# Shaping a minibinder against a DSBA-like thioredoxin domain protein

The target is a DSBA-like thioredoxin domain protein from Mycobacteroides abscessus.

Target sequence: MGGAGDVAAGITVFLDFQCPFCQRFEAQYGEDITTYVTEGRLQVTYRPVSFLDRISASGDYSSRAAAALFLIDKAGATDAVILGFIGEMFRRQPVEGVGNLTNLQISEIAAGAGVTGDVLREISSLQVNEVDRQRTAGNEQQLTDHGLGGVPGVIDNSGEMIDPSDSGWLSRLVGAR

Starting binder: QELRKRYEKYFRYNANNVMEMLEERKEEGYSDEELDRLLERLLEVAMIQYEKKVPEDILEEMREEFRERYRKLLQ

Structure prediction before any mutation:
Amino acid sequence: MGGAGDVAAGITVFLDFQCPFCQRFEAQYGEDITTYVTEGRLQVTYRPVSFLDRISASGDYSSRAAAALFLIDKAGATDAVILGFIGEMFRRQPVEGVGNLTNLQISEIAAGAGVTGDVLREISSLQVNEVDRQRTAGNEQQLTDHGLGGVPGVIDNSGEMIDPSDSGWLSRLVGAR
Amino acid sequence: QELRKRYEKYFRYNANNVMEMLEERKEEGYSDEELDRLLERLLEVAMIQYEKKVPEDILEEMREEFRERYRKLLQ
């Protein structure tokens, strides 16, 4: 039983990179999530969805942002780089009524988070493909299967919904002192 | 599981966020016109998630609940 007291708490977060409610979720909890992950007290899985594609001018911003994360993950980026990318994507989410980030801007965010190599070029010229669409569709299905109504959606490792409006949920989950 | 009960929790979370954002912008000095535009944008974002999951009559009830809360904020 040597690892029982050392097992990290875990959550899965469903989000849409175009969603202002997800931006507020990241603003409220993102720093603490990063701290707990870095300290080894929390494991987090992000599952981007693309519900809001149709409200972007190109018709695909949520999908493009998700696909960039998929490329970063495929390239073997560390947890710290991935968390930094997600946080900065939401910090740079356009103000209400302003357009979406371009692929070049997304690639700049990735570079600033620590992404290197050919994947930066892939992001800057990204076109959403069928595999990307299947991944976000699968994430949307998981969200629905867990009984979540939409994004931001949070579940614990047992698949139970977490209410992010209860501001103390994260510290209670990890037992922070 | 009843459809309304399933989505009521997340409807409340999104509604609280809409109201917080509007209150923050009002404190920052946004005009009523700017707040109206923000409200409609945020309602659009919130409702897209429910369109395929919730019957239209229930969705309209949800929209009107948001607008009623907004009218109270402006009073």

Every structure here, and every gain, loss or neutral effect, is a computational estimate rather than a measurement.

## The F21 surface and its charged rim

The first variant swaps binder residues R6->M, V18->E and E51->R, and the predicted consequence for complex formation is a loss. On helix 1, M6 gives up a hydrogen bond to the backbone of target T144 and rests against target M161, while E18 puts a charge beside target F21. On helix 2, R51 turns a salt bridge with target R54 into a meeting of like charges. Any of these could contribute, and the starting design remains the parent, the best design so far.

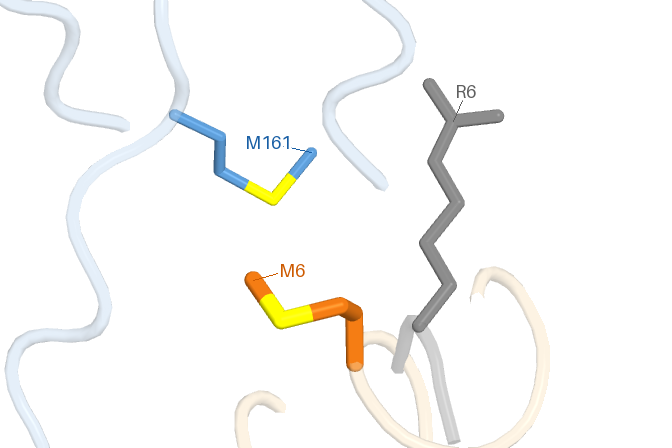
R6->M beside target M161, with the old binder overlaid on the new pose, the old side chain gray, the new one orange and target residues blue. In every panel, a dashed line is a polar contact in that particular model; the text goes by what most predictions agree on, which may be fewer bonds.

With N14->Y and R41->Y, the binder is predicted to grip the target better. N14 lies against target F21; tyrosine keeps that contact, reaches target V151 and hydrogen-bonds to its backbone. R41 only grazes the target, whereas Y41 settles against target I55 and E96. Both rings plausibly cover surface the old side chains left open. This variant becomes the parent.

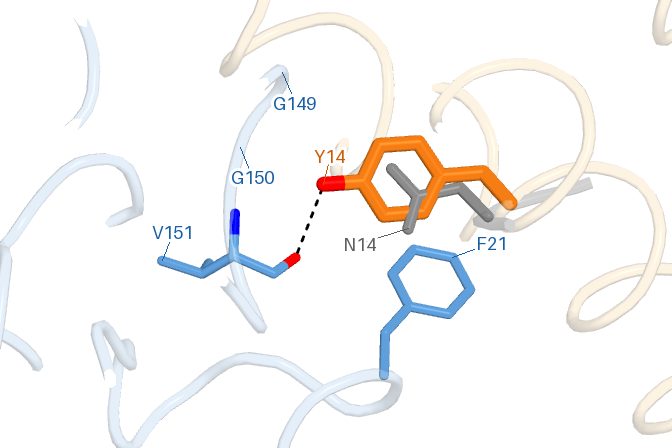
N14->Y with target F21, G149, G150 and V151.

For E24->D and R25->L, the computed effect on binding is unfavorable. The shorter D24 scarcely reaches target R24, and the uncharged L25 drops the salt bridge to target E96. Salt bridges need reach as well as the right charge, which likely explains the decline. The parent stays.

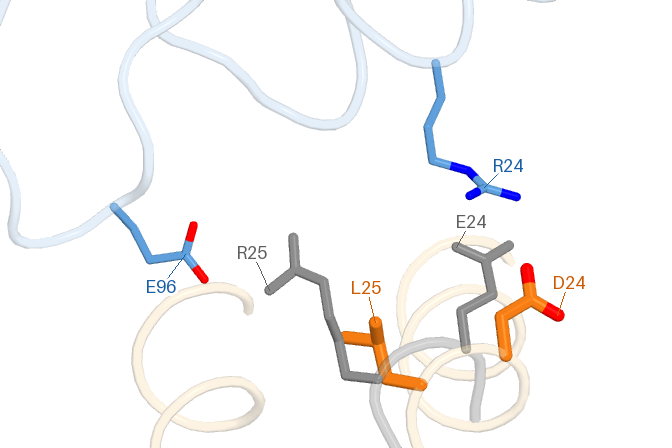
E24->D and R25->L with target R24 and E96.

## Helix 2 across P20 and I55

L38->I and L42->M send predicted binding downward. I38, branched closer to the backbone, loses leucine's contact with target E96. M42 still meets target P20 and F21, so any cost there may lie in fit or in methionine's flexibility. Neither swap is kept.

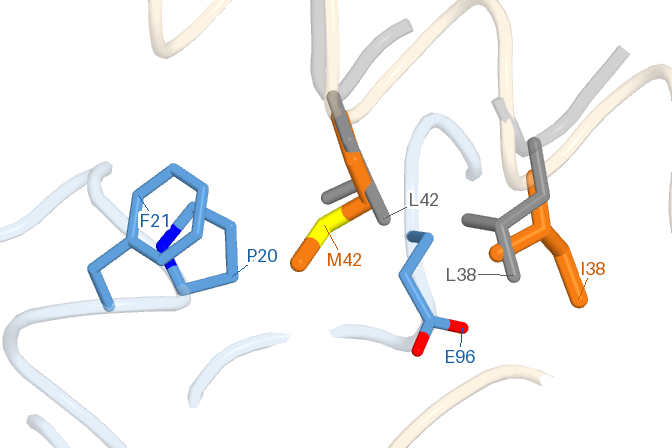
L42->M and L38->I with target P20, F21 and E96.

Per the model, E20->G, L42->M and E44->D probably impair recognition of the target. G20 forfeits a salt bridge to target R24, and glycine tends to loosen a helix. This time M42 holds target P20 but loses F21, and D44 gives up an already faint contact with target I55. The parent is unchanged.

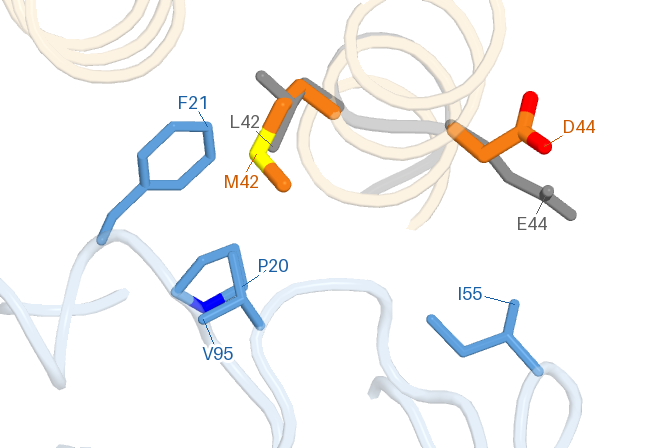
L42->M and E44->D with target P20, F21, I55 and V95.

Y41->F, L42->V and E51->S bring a large predicted loss. F41 keeps tyrosine's partners and adds target P20 and G97, so suspicion falls on the other swaps. The smaller V42 hardly reaches target P20 and F21, and S51 abandons the salt bridge to target R54. The variant is dropped.

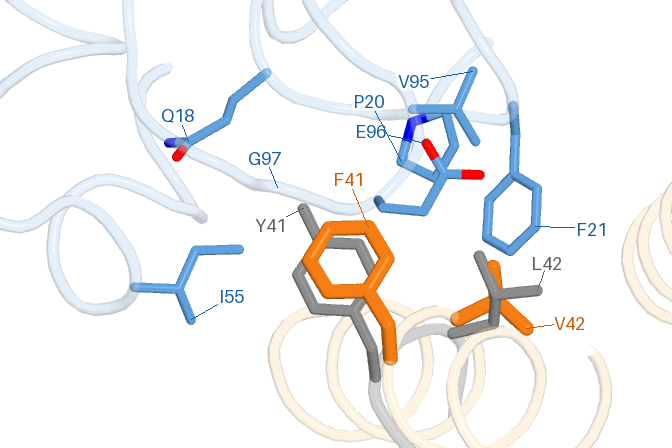
Y41->F and L42->V with target P20, F21, I55, E96 and their neighbors.

## Helix 1 along the target's loops and F21

With K9->H and Y10->R, the modelled grip is about the same. H9 loses lysine's salt bridge to target D163. Y10 spreads over target L148, G149, M161 and P164; arginine keeps only G149 of these but hydrogen-bonds to the backbone of target P152. That bond may offset the lost packing. The parent stays.

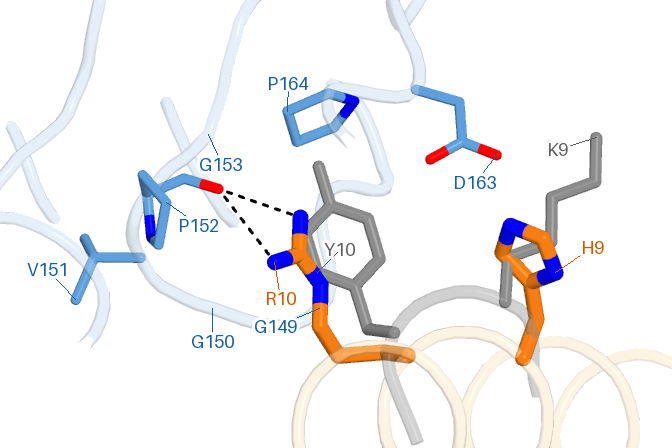
Y10->R and K9->H with target G149 through G153, D163 and P164.

The expected effect of V18->A and R69->A is favorable. A18 touches target F21 just as valine does, and position 69, on helix 3, has no lasting target contact before or after. Elsewhere, binder R6 gains a hydrogen bond to the backbone of target H146, and Y41 reaches target P20. Alanine may leave more room or steady the helices, but the contacts do not settle the cause. Both swaps pass into the new parent.

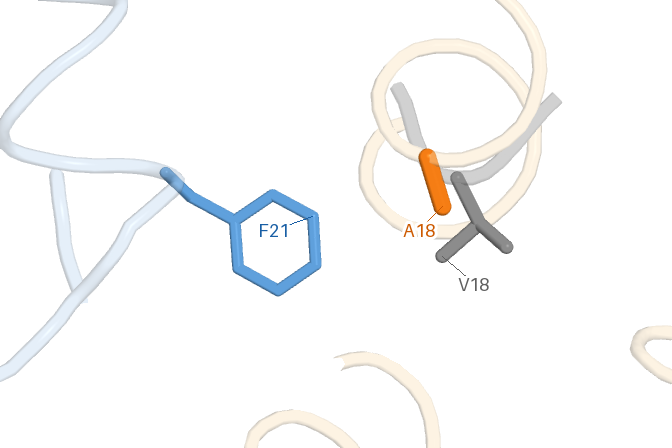
V18->A beside target F21.

For Y10->F, E34->K and I48->M, the predicted direction is downward. In this parent Y10 hydrogen-bonds to the backbone of target P152; phenylalanine, lacking the hydroxyl, loses that bond and the contact with target P164. M48 trades target F51 for I55, while position 34 stays off the interface. Since arginine is tolerated at position 10, a polar tip may matter there, though M48 could share the blame. None is kept.

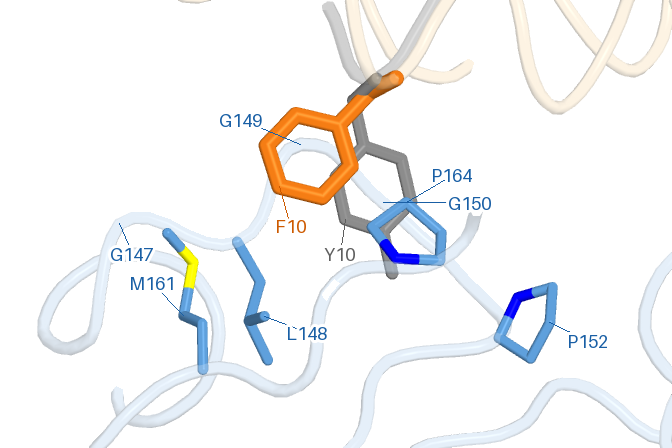
Y10->F with target L148, G149, P152, M161, P164 and nearby residues.

Y13->I and E34->N probably weaken recognition, according to the model. Y13 lies on target P152 and P164, and proline rings are good partners for an aromatic face. I13 leaves both and only brushes target D163 and S165. Position 34 again makes no steady contact, so the missing ring is the likelier cause. The parent stands.

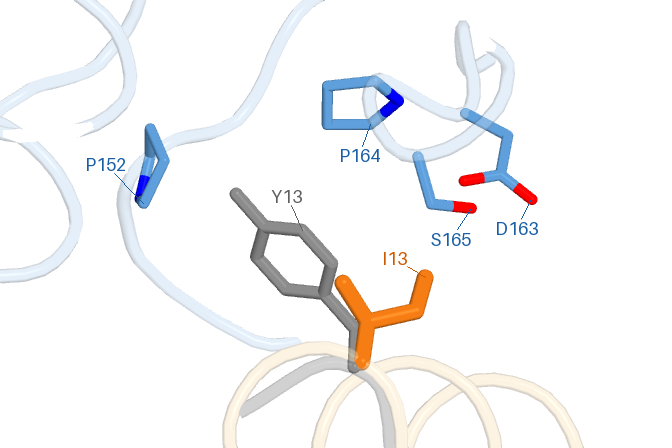
Y13->I with target P152, D163, P164 and S165.

R6->N and D57->E make no real difference to predicted complex formation. N6 exchanges arginine's hydrogen bond to the backbone of target H146 for one to target G147, and it touches target M161. Position 57, on helix 3, stays clear of the target. One backbone bond seems to stand in for another, and the parent is retained.

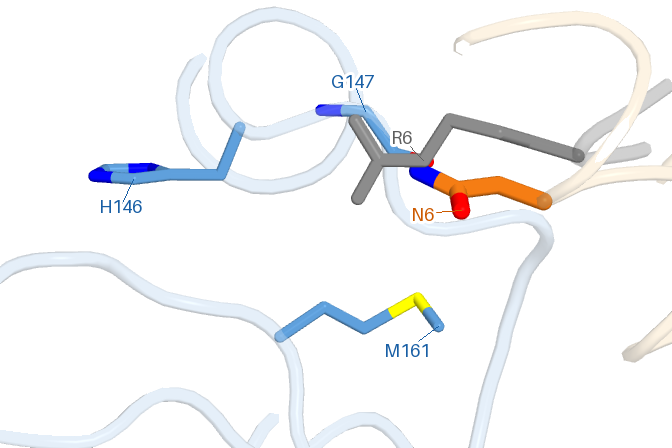
R6->N with target H146, G147 and M161.

With N17->Q, Y30->W and Y50->L, the binder is expected to hold the target better. Q17 preserves asparagine's contact with target F21 and its hydrogen bond to target R24. In a binder loop, W30 rests on target E96, which tyrosine only skims. L50 stays against target G149, and binder K53 now joins it there. The larger ring at position 30 is a plausible contributor, but no swap is tested alone. All three carry forward in the new parent.

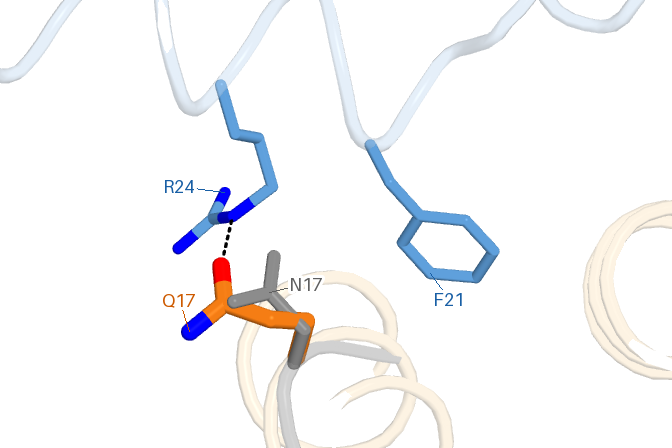
N17->Q with target F21 and R24.

The computed effect of Y14->M, A18->E and L42->R is strongly unfavorable. M14 keeps target F21 but loses both the packing on target V151 and the bond to its backbone. E18 makes little contact with target F21, while R42 still lies on target P20 and F21, bringing charge to a nonpolar patch. Losing an anchor while adding charges here probably explains the drop. The parent stays.

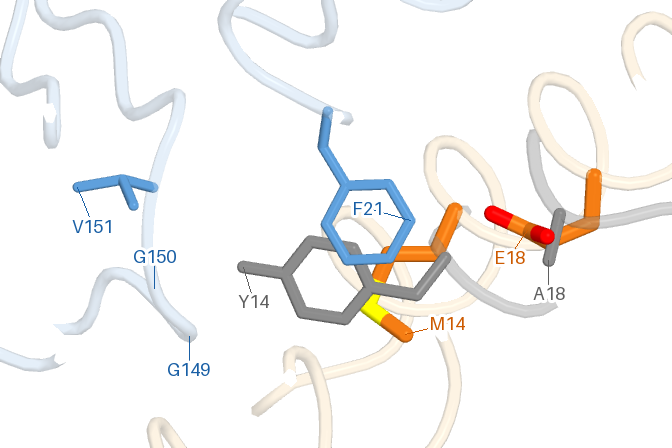
Y14->M and A18->E with target F21, G149, G150 and V151.

K9->L and M21->A leave predicted binding about level. L9 replaces the salt bridge to target D163 with packing against target D163 and P164, and A21 still touches target R24. Taken with the histidine variant, this suggests that the bridge from position 9 is dispensable. The swaps are not adopted.

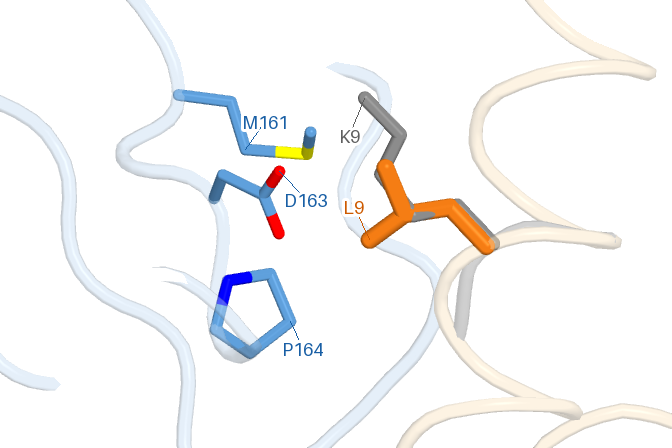
K9->L with target M161, D163 and P164.

Per the model, Y7->K, Y14->T and E51->D probably hinder recognition. K7 loses target L148 but hydrogen-bonds to the backbone of target G149. T14 touches target F21 without reaching V151. D51 keeps its charge yet loses target R54, presumably because it is too short. The parent is unchanged.

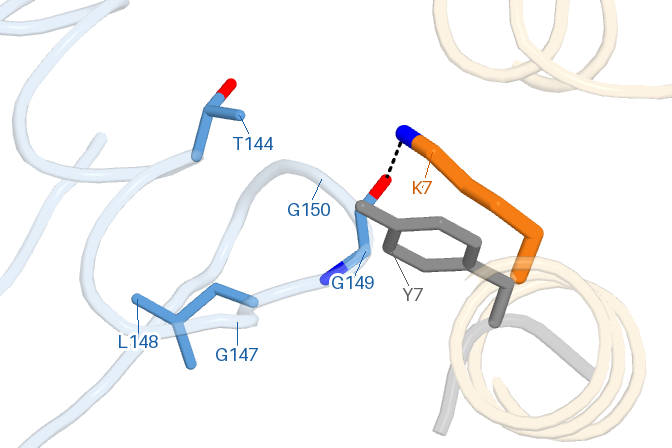
Y7->K with target T144 and G147 through G150.

## The patch around E96

L38->K and Y41->W yield neither a predicted gain nor a loss. K38 forms a salt bridge with target E96, which leucine only grazes in this parent. W41 keeps target I55 and E96 and picks up Q18, but lets go of P20 and G97. These changes may cancel, or each may matter little. The parent stays.

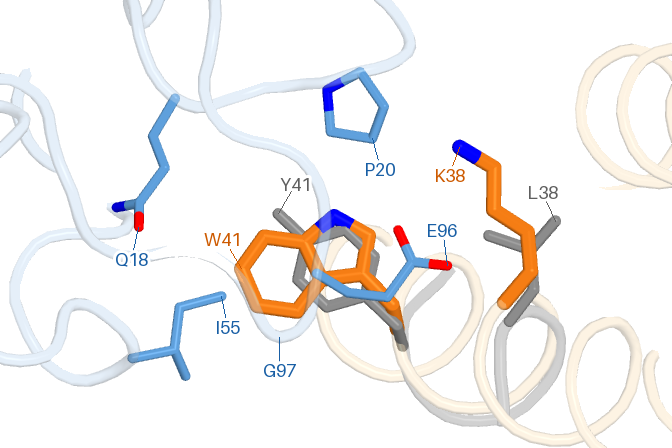
Y41->W and L38->K with target Q18, P20, I55, E96 and G97.

## Helix 1 from P164 to R24

With K9->H, Y13->S and E20->G, the predicted grip is worse. H9 again loses the bridge to target D163, a change tolerated earlier. S13 leaves target P152 and P164, and G20 loses its link to target R24. Both of these echo earlier declines, making them the likelier causes. The variant is set aside.

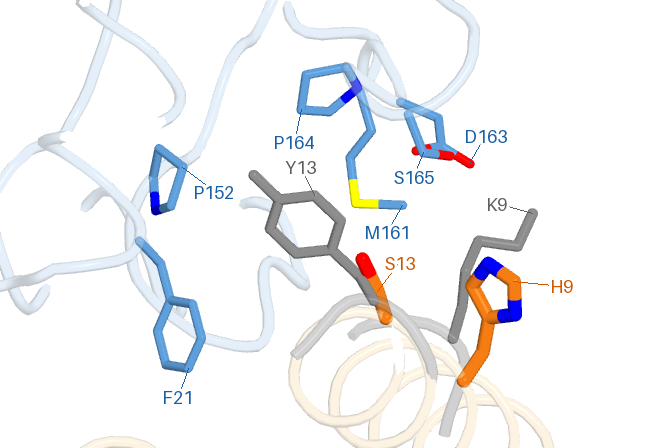
Y13->S and K9->H with target F21, P152, M161 and D163 through S165.

The modelled effect of Y10->T and A18->Y is severely unfavorable. T10 hydrogen-bonds to the backbone of target G149 but gives up target L148, G150, M161 and P164, so a polar group without length seems insufficient. Y18 still touches target F21, though its bulk may crowd a spot where alanine fits. Nearby, binder L3 and R6 also lose contacts. Neither swap is kept.

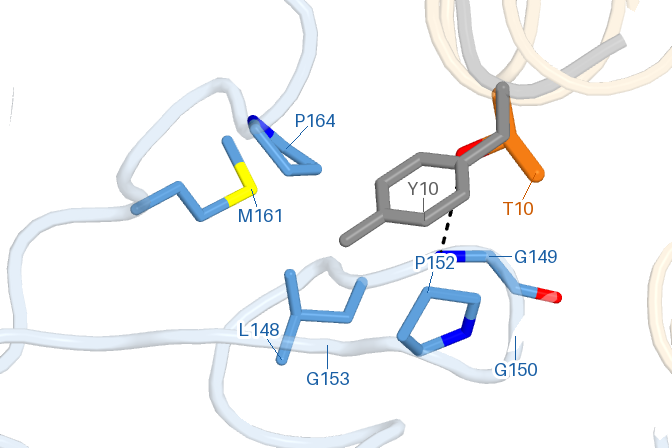
Y10->T with target L148, G149, G150, P152, G153, M161 and P164.

## What the target wants from a binder

The best design overall carries N14->Y, N17->Q, V18->A, Y30->W, R41->Y, Y50->L and R69->A. It is predicted to bind far better than the start, and its modelled interface is a confident one.

Final binder: QELRKRYEKYFRYYANQAMEMLEERKEEGWSDEELDRLLEYLLEVAMIQLEKKVPEDILEEMREEFREAYRKLLQ

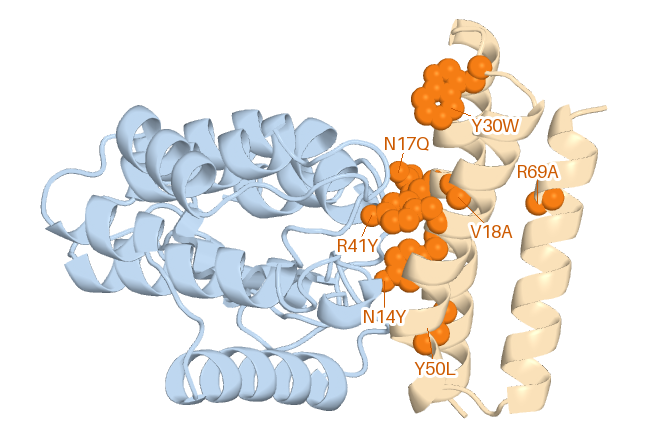
The whole final complex, with the target pale blue, the binder pale orange and side chains that differ from the start as orange spheres.

Because swaps come in groups, each preference is an inference. On binder helix 1, the predictions favor tyrosine at 14 to span target F21 and the V151 backbone, an aromatic ring at 13 for target P152 and P164, and a long side chain with a polar tip at 10. Position 18 does best small and uncharged. Positions 6, 9 and 21 appear more forgiving.

On helix 2, the predictions favor keeping L42, V45 and I48 over the nonpolar surface of target P20, F21, F51 and L52, with the unvaried Q49 bonded to the target V151 backbone. Large aromatic side chains at binder positions 30 and 41 suit the area around target E96. At the rim, full-length glutamates at binder positions 20 and 24 pair with target R24, and another at 51 pairs with target R54.

The predictions argue against shortening those glutamates, facing target R54 with a positive charge, placing charges against target F21, and replacing the tyrosines at binder positions 10, 13 and 14 with smaller side chains.